Target, a CHCH domain-containing protein from Naegleria: MSPKPFDEEESSDLDTIIEGLGACAKQYWEMDKCLEAHNHSWSACQAFVLNLKKCYNELEQKGLRSVQNDRAIQAEIQRLKLAKKKKEMEKKVITEKNNE

Starting antibody Fv, numbered sequentially along each chain: VH: DVQLQESGPSLVKPSQTLSLTCSVTGDTDDFHPRSWIRKFPGNRLEYMGYVFLEGKRYYNPSLKSRISITRDTSKNQYYLDLNSVTTEDTATYYCANGDMPYWGQGTLVTVSA VL: DIVLTQSPATLSVTPGNSVSLSCRASQSVGTNLHWYQQKSHESPRLLIKAASTLASGIPSRFSGSGSGTDFTLSINSVETEDFGMYFCQQYSQFPSTFGGGTKLEIK

Every structure and binding outcome here is computed, and none has been measured.

## Mutant 1

The edit is heavy-chain tyrosine 50 to histidine, in CDR-H2, where the tyrosine packs against and hydrogen-bonds to target Trp42. Weaker binding is computed, and the mutant has no reliable pose. The smaller histidine may be unable to reproduce both interactions.

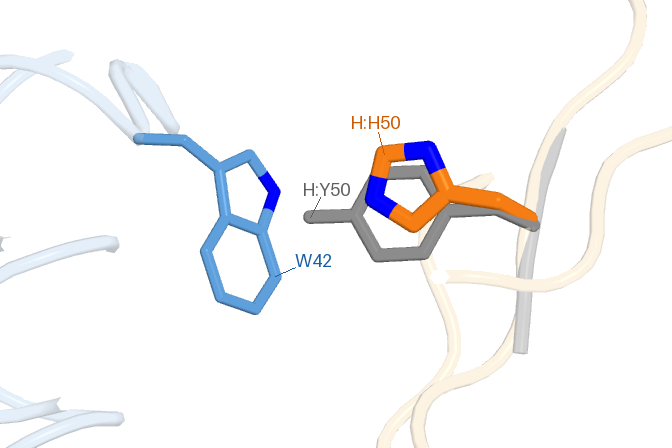
Heavy-chain tyrosine 50 (gray) to histidine (orange), overlaid on the earlier pose beside target Trp42 (blue). In every panel, a dashed line is a polar contact in that particular model; only those that persist from model to model count as bonds in the text.

## Mutant 2

Two heavy-chain edits are combined: phenylalanine 31 to valine (CDR-H1) and phenylalanine 52 to lysine (CDR-H2). Phe31 lies against target Leu52, Lys53 and Tyr56. Phe52 contacts target Met31, Trp42 and Leu52, and its backbone hydrogen-bonds to target Tyr28. Predicted engagement is greatly reduced relative to the best design so far. No dependable pose emerges. Removing two rings from a largely hydrophobic surface is a plausible cause, but the edits' effects cannot be separated.

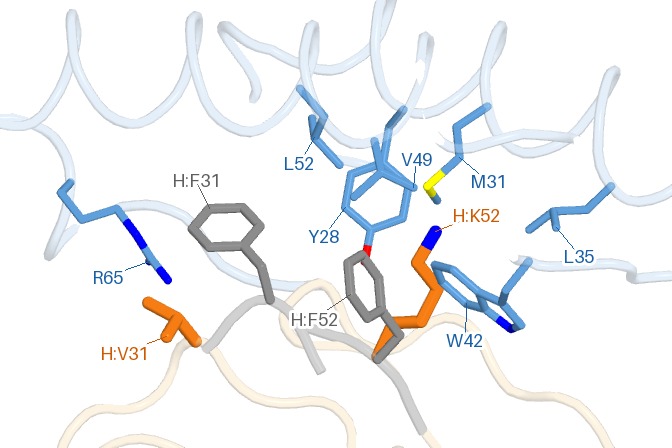
Heavy-chain phenylalanine 31 to valine and phenylalanine 52 to lysine, overlaid on the earlier pose near target Met31, Trp42 and Leu52.

## Mutant 3

Heavy-chain phenylalanine 31 to isoleucine replaces only the ring against target Leu52, Lys53 and Tyr56. With this edit, modelled binding appears diminished. The pose is uncertain, and the result suggests that a branched hydrophobic side chain cannot replace the flat ring.

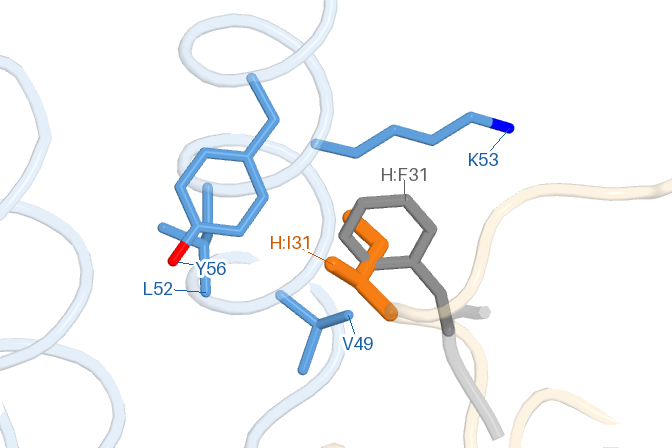
Heavy-chain phenylalanine 31 to isoleucine, near target Leu52, Lys53 and Tyr56.

## Mutant 4

Heavy-chain phenylalanine 52 to glutamate puts a charge where the ring meets target Met31, Trp42 and Leu52. Computed binding is essentially unaltered, and the edit is not kept. The pose shifts, leaving glutamate against Trp42 alone. Heavy-chain Asp30 loses its salt bridge to target Arg65, and heavy-chain Leu53 leaves target Tyr28 and Leu52. New hydrogen bonds to target His40, Ser41 and Ser43 may compensate.

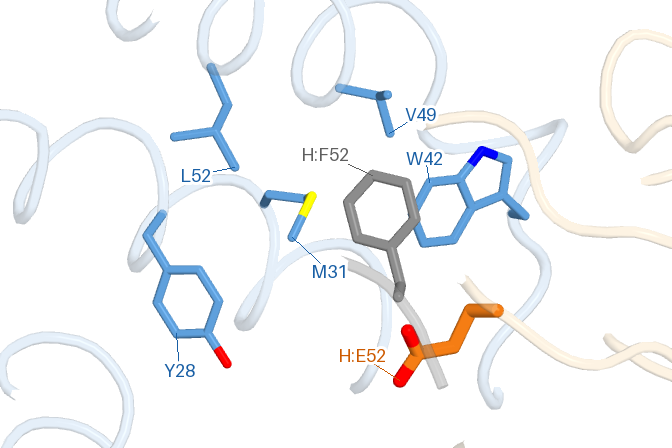
Heavy-chain phenylalanine 52 to glutamate, near target Met31, Trp42 and Leu52.

## Mutant 5

Heavy-chain phenylalanine 52 to leucine offers a smaller nonpolar side chain to the same target Met31, Trp42 and Leu52. Predicted engagement is reduced, and the pose is unreliable. Since glutamate is tolerated, hydrophobicity alone cannot explain this position. Leucine may lose the ring's fit without finding a compensating arrangement.

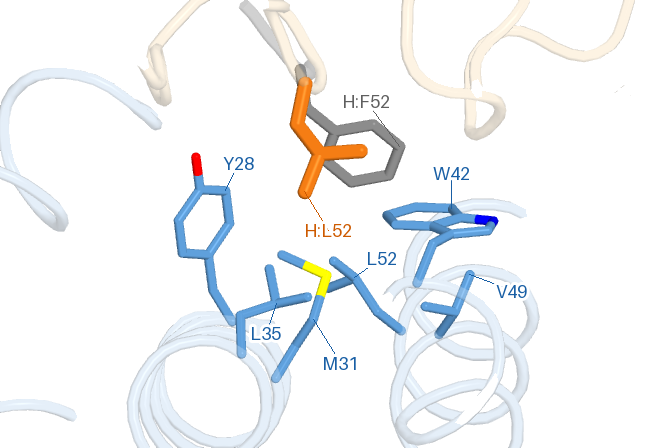
Heavy-chain phenylalanine 52 to leucine, near target Met31, Trp42 and Leu52.

## Mutant 6

The edit is heavy-chain phenylalanine 31 to leucine, facing target Leu52, Lys53 and Tyr56. Binding appears diminished in the prediction. As with isoleucine, no trustworthy pose is found, again suggesting a need for the ring's broad face.

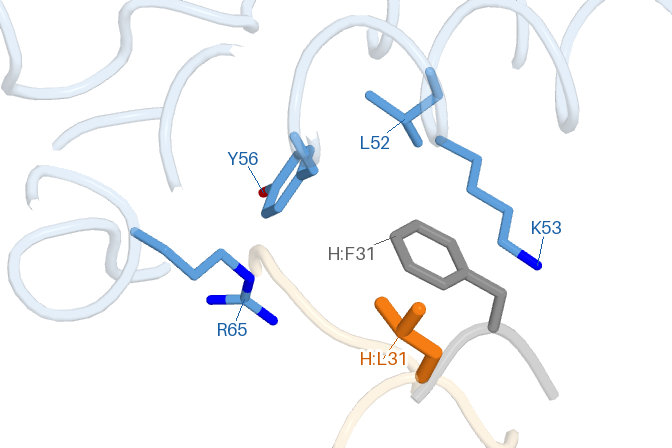
Heavy-chain phenylalanine 31 to leucine, overlaid on the earlier pose near target Leu52, Lys53 and Tyr56.

## Mutant 7

The edit is heavy-chain lysine 56 to tyrosine, in CDR-H2. The lysine rests on target Tyr28 and forms a salt bridge with target Asp32. Tighter binding is computed, making this the best design so far. The tyrosine retains Tyr28, hydrogen-bonds to Asp32 and also covers target Met31 and Leu35. Heavy-chain Glu54 gains a salt bridge to target Arg71, while its hydrogen bond to target Tyr56 and the salt bridges to target Arg65 disappear. The ring probably helps by burying more nonpolar helix surface while still giving Asp32 a partner.

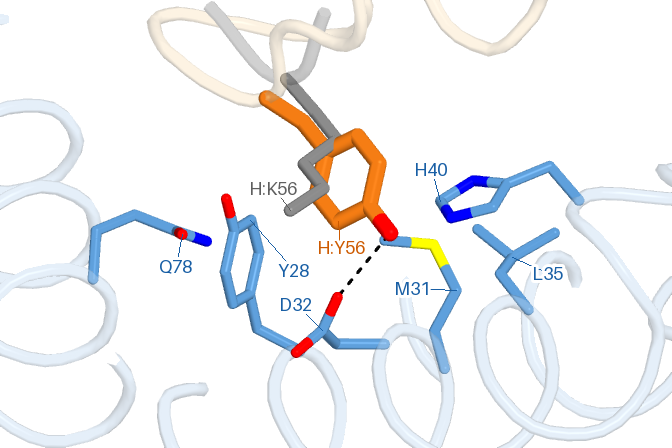
Heavy-chain lysine 56 to tyrosine, near target Tyr28, Met31, Asp32 and Leu35.

## Mutant 8

Heavy-chain phenylalanine 31 to isoleucine is tried on the Tyr56-bearing design, where the ring still touches target Leu52, Lys53 and Tyr56. Predicted engagement is reduced. Isoleucine contacts target Leu50 and Lys53 but misses Leu52 and Tyr56, a loss that new light-chain contacts with target Ser43 apparently cannot offset.

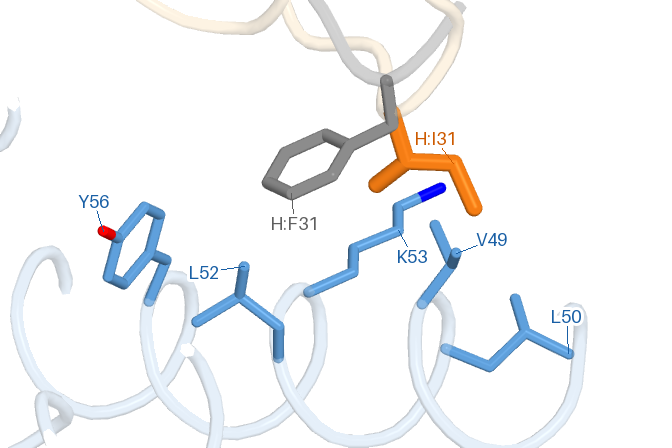
Heavy-chain phenylalanine 31 to isoleucine, near target Leu50, Leu52, Lys53 and Tyr56.

## Mutant 9

Heavy-chain tyrosine 50 to isoleucine accompanies heavy-chain aspartate 99 to tyrosine (CDR-H3). Both original residues flank target Trp42. Tyr50 now hydrogen-bonds to target His40, and Asp99 to the backbone of target Ser43. Modelled binding appears greatly diminished, with no reliable pose. Lost hydrogen bonds or crowding around Trp42 could be responsible, and neither edit is isolated.

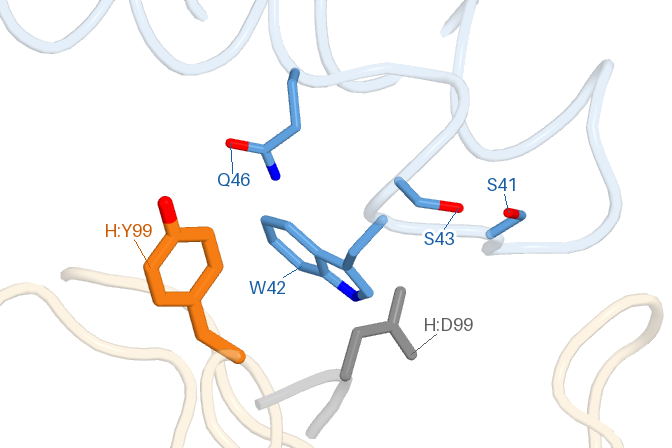
Heavy-chain aspartate 99 to tyrosine, overlaid on the earlier pose near target Trp42 and Ser43.

## Mutant 10

Heavy-chain aspartate 99 to glutamine changes only the residue lying against target Trp42 and bonded to the target Ser43 backbone. Computed binding is tighter, and this becomes the best design so far. Glutamine keeps the Trp42 contact without the hydrogen bond. Heavy-chain Phe52 gains target Leu52 and heavy-chain Tyr56 gains target Gln74, while heavy-chain Glu54 stops packing against target Arg71. A neutral amide may be easier to bury beside the indole than a carboxylate.

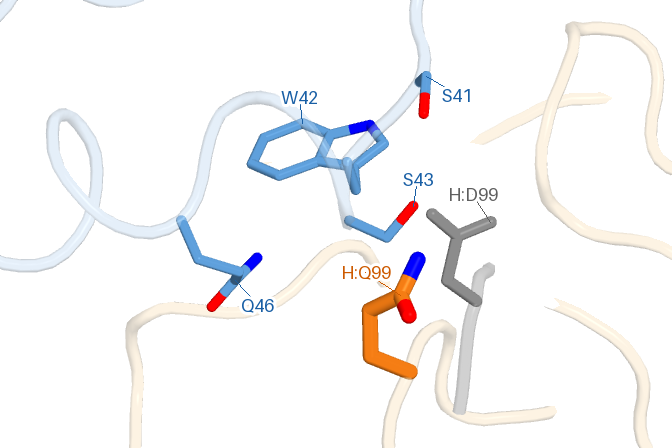
Heavy-chain aspartate 99 to glutamine, near target Trp42 and Ser43.

## Mutant 11

Heavy-chain phenylalanine 52 to tryptophan enlarges the ring against target Met31, Trp42 and Leu52. Predicted engagement is greatly reduced. Tryptophan touches the same residues, but heavy-chain Tyr50 and Tyr56 lose their hydrogen bond and packing, respectively, with target His40. The extra bulk may displace these neighbours, although the contacts only partly explain so large a drop.

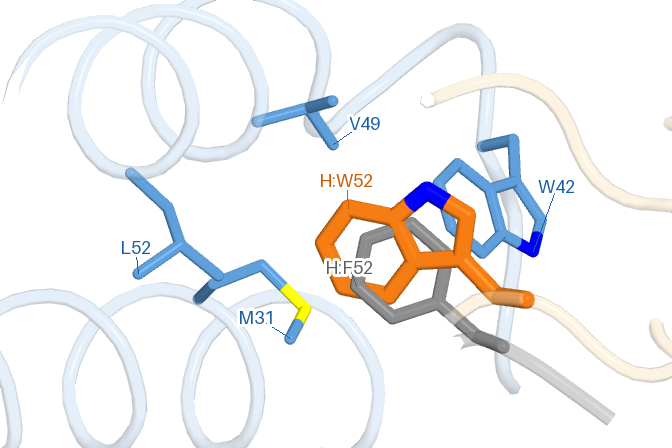
Heavy-chain phenylalanine 52 to tryptophan, near target Met31, Trp42 and Leu52.

## Mutant 12

The edit is light-chain serine 92 to methionine, in CDR-L3, where the serine's backbone hydrogen-bonds to target Ser41. Modelled binding appears unaffected, and serine stays. Methionine only grazes target His38 and Ser41, suggesting that a longer side chain finds little to hold here.

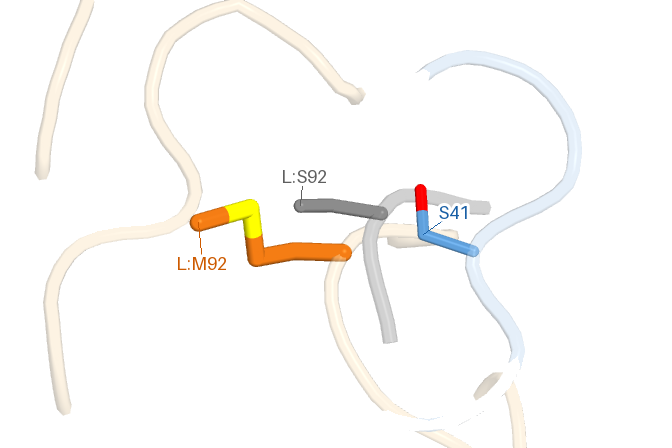
Light-chain serine 92 to methionine, beside target Ser41.

## Mutant 13

Light-chain asparagine 32 to tryptophan, in CDR-L1, replaces a residue that hydrogen-bonds to target Ser43. Computed binding is about the same, so the edit is not adopted. Tryptophan lies against Ser43, and heavy-chain Glu54 regains packing with target Arg71. These contacts may roughly balance the lost bond.

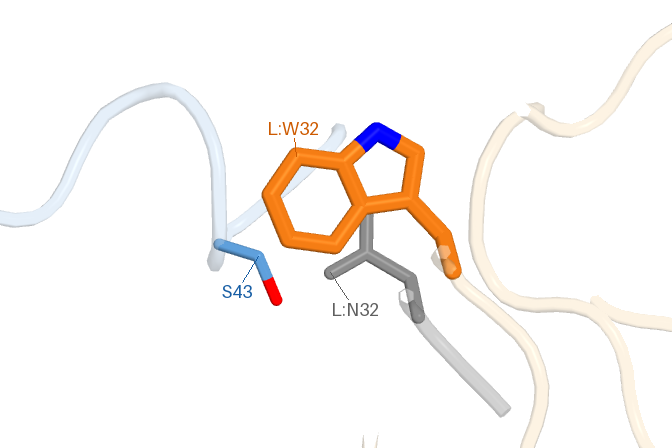
Light-chain asparagine 32 to tryptophan, beside target Ser43.

## Mutant 14

Heavy-chain phenylalanine 31 to glutamate swaps the ring against target Leu52, Lys53 and Tyr56 for an acid. Predicted engagement is greatly reduced, and the pose is unresolved. Any attraction to Lys53 is probably outweighed by losing the ring and placing a charge against nonpolar surface.

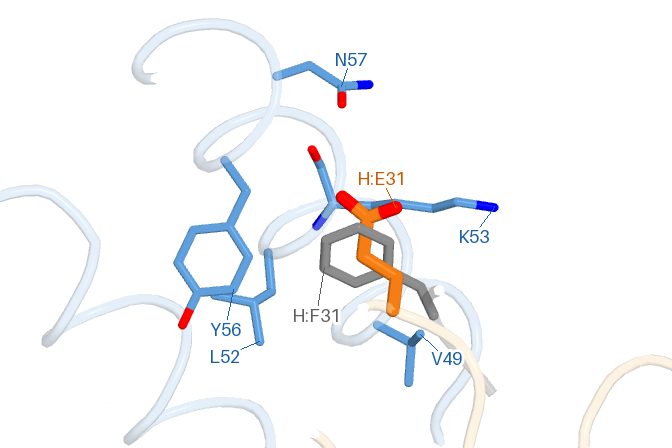
Heavy-chain phenylalanine 31 to glutamate, near target Leu52, Lys53 and Tyr56.

## Mutant 15

The heavy-chain edits are histidine 32 to glutamine (CDR-H1) and glycine 55 to serine (CDR-H2). His32 has no consistent target contact, and Gly55 just brushes target Tyr28, Arg71 and Gln74. Modelled binding appears enhanced, and both edits enter the best design so far. Heavy-chain Gln32 also lacks a consistent contact, whereas Ser55 and Glu54 form backbone hydrogen bonds to target Gln74, which heavy-chain Leu53 now touches too. Some packing is lost, including that on target Leu52 by heavy-chain Phe52. Better seating of CDR-H2 on Gln74 may explain the gain, but neither edit can be credited alone.

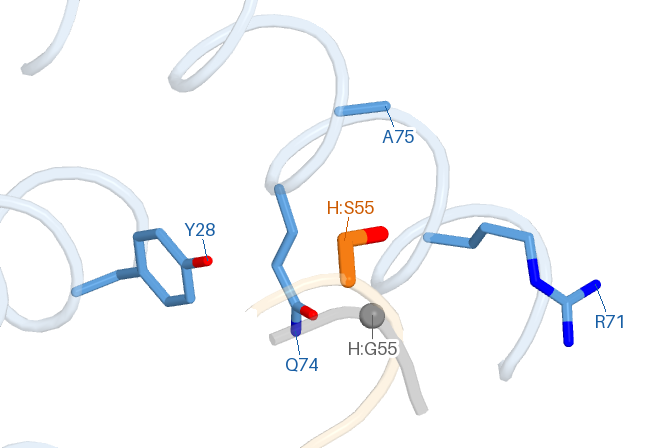
Heavy-chain glycine 55 to serine, near target Tyr28, Arg71 and Gln74.

## Mutant 16

Heavy-chain phenylalanine 31 to tyrosine is paired with heavy-chain tyrosine 58 to arginine (CDR-H2). Phe31 covers target Leu52, Lys53 and Tyr56, and Tyr58 rests on target His40. Weaker binding is computed. Arg58 keeps the His40 contact and adds a hydrogen bond, but Tyr31 misses Leu52. Heavy-chain Leu53 leaves target Tyr28 and Gln74, and heavy-chain Glu54 loses packing with target Arg71. This loosening may be the cause, and could stem from either edit.

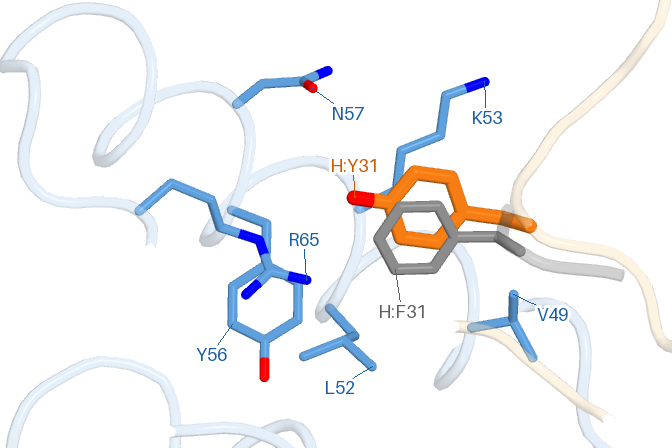
Heavy-chain phenylalanine 31 to tyrosine, near target Leu52, Lys53 and Tyr56.

## Mutant 17

The light-chain edits are asparagine 32 to leucine and phenylalanine 94 to tyrosine (CDR-L3). Asn32 hydrogen-bonds to target Ser43, while Phe94 lies on target His40 with a backbone hydrogen bond to target Asn39. Predicted engagement is reduced. Leucine touches Ser43 without bonding, and tyrosine keeps both partners and adds target Trp42. Heavy-chain Leu53 and Glu54, however, lose target Gln74, suggesting an unfavorable shift that cannot be assigned to one edit.

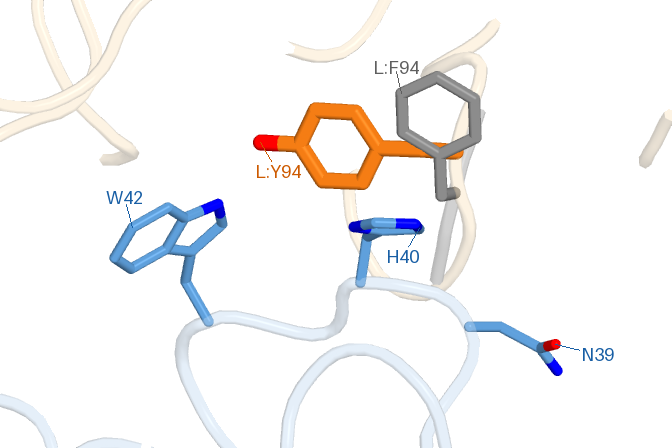
Light-chain phenylalanine 94 to tyrosine, near target Asn39, His40 and Trp42.

## Final design

Mutant 15 is the best overall, carrying heavy-chain histidine 32 to glutamine, glycine 55 to serine, lysine 56 to tyrosine and aspartate 99 to glutamine. Its predicted binding is far better than the starting design's, with moderate confidence in the interface.

Final sequence: VH: DVQLQESGPSLVKPSQTLSLTCSVTGDTDDFQPRSWIRKFPGNRLEYMGYVFLESYRYYNPSLKSRISITRDTSKNQYYLDLNSVTTEDTATYYCANGQMPYWGQGTLVTVSA VL: DIVLTQSPATLSVTPGNSVSLSCRASQSVGTNLHWYQQKSHESPRLLIKAASTLASGIPSRFSGSGSGTDFTLSINSVETEDFGMYFCQQYSQFPSTFGGGTKLEIK

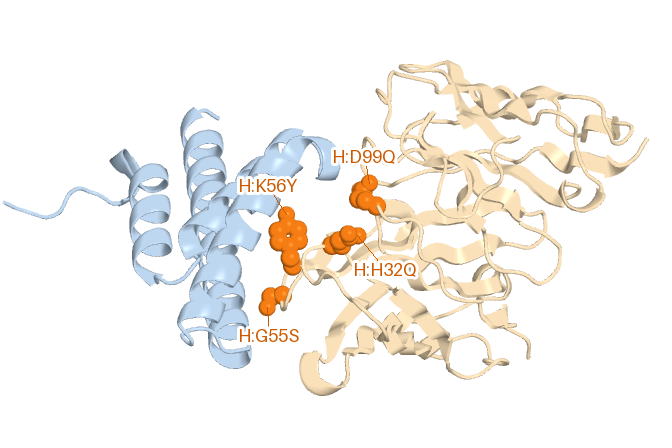
The final complex, with the target pale blue, the binder pale orange and side chains that differ from the start as orange spheres.

The predictions favor aromatic side chains on the heavy chain: Phe31 against target Leu52, Lys53 and Tyr56; Tyr50 and Phe52 around target Trp42; and Tyr56 across target Tyr28, Met31 and Leu35, hydrogen-bonded to Asp32. Beside Trp42, they prefer neutral glutamine to aspartate at heavy-chain 99. The best model also anchors heavy-chain residues 53 to 55 on target Gln74, with Glu54 paired to target Arg71. The light chain holds the target's Asn39 to Ser43 stretch, where larger side chains at light-chain 32 or 92 bring no predicted gain.

The predictions disfavor aliphatic or acidic residues at heavy-chain 31, histidine at 50, and leucine or tryptophan at 52, where glutamate is tolerated with a shifted pose. They also caution against edits that add a local contact while pulling CDR-H2 away from target Gln74.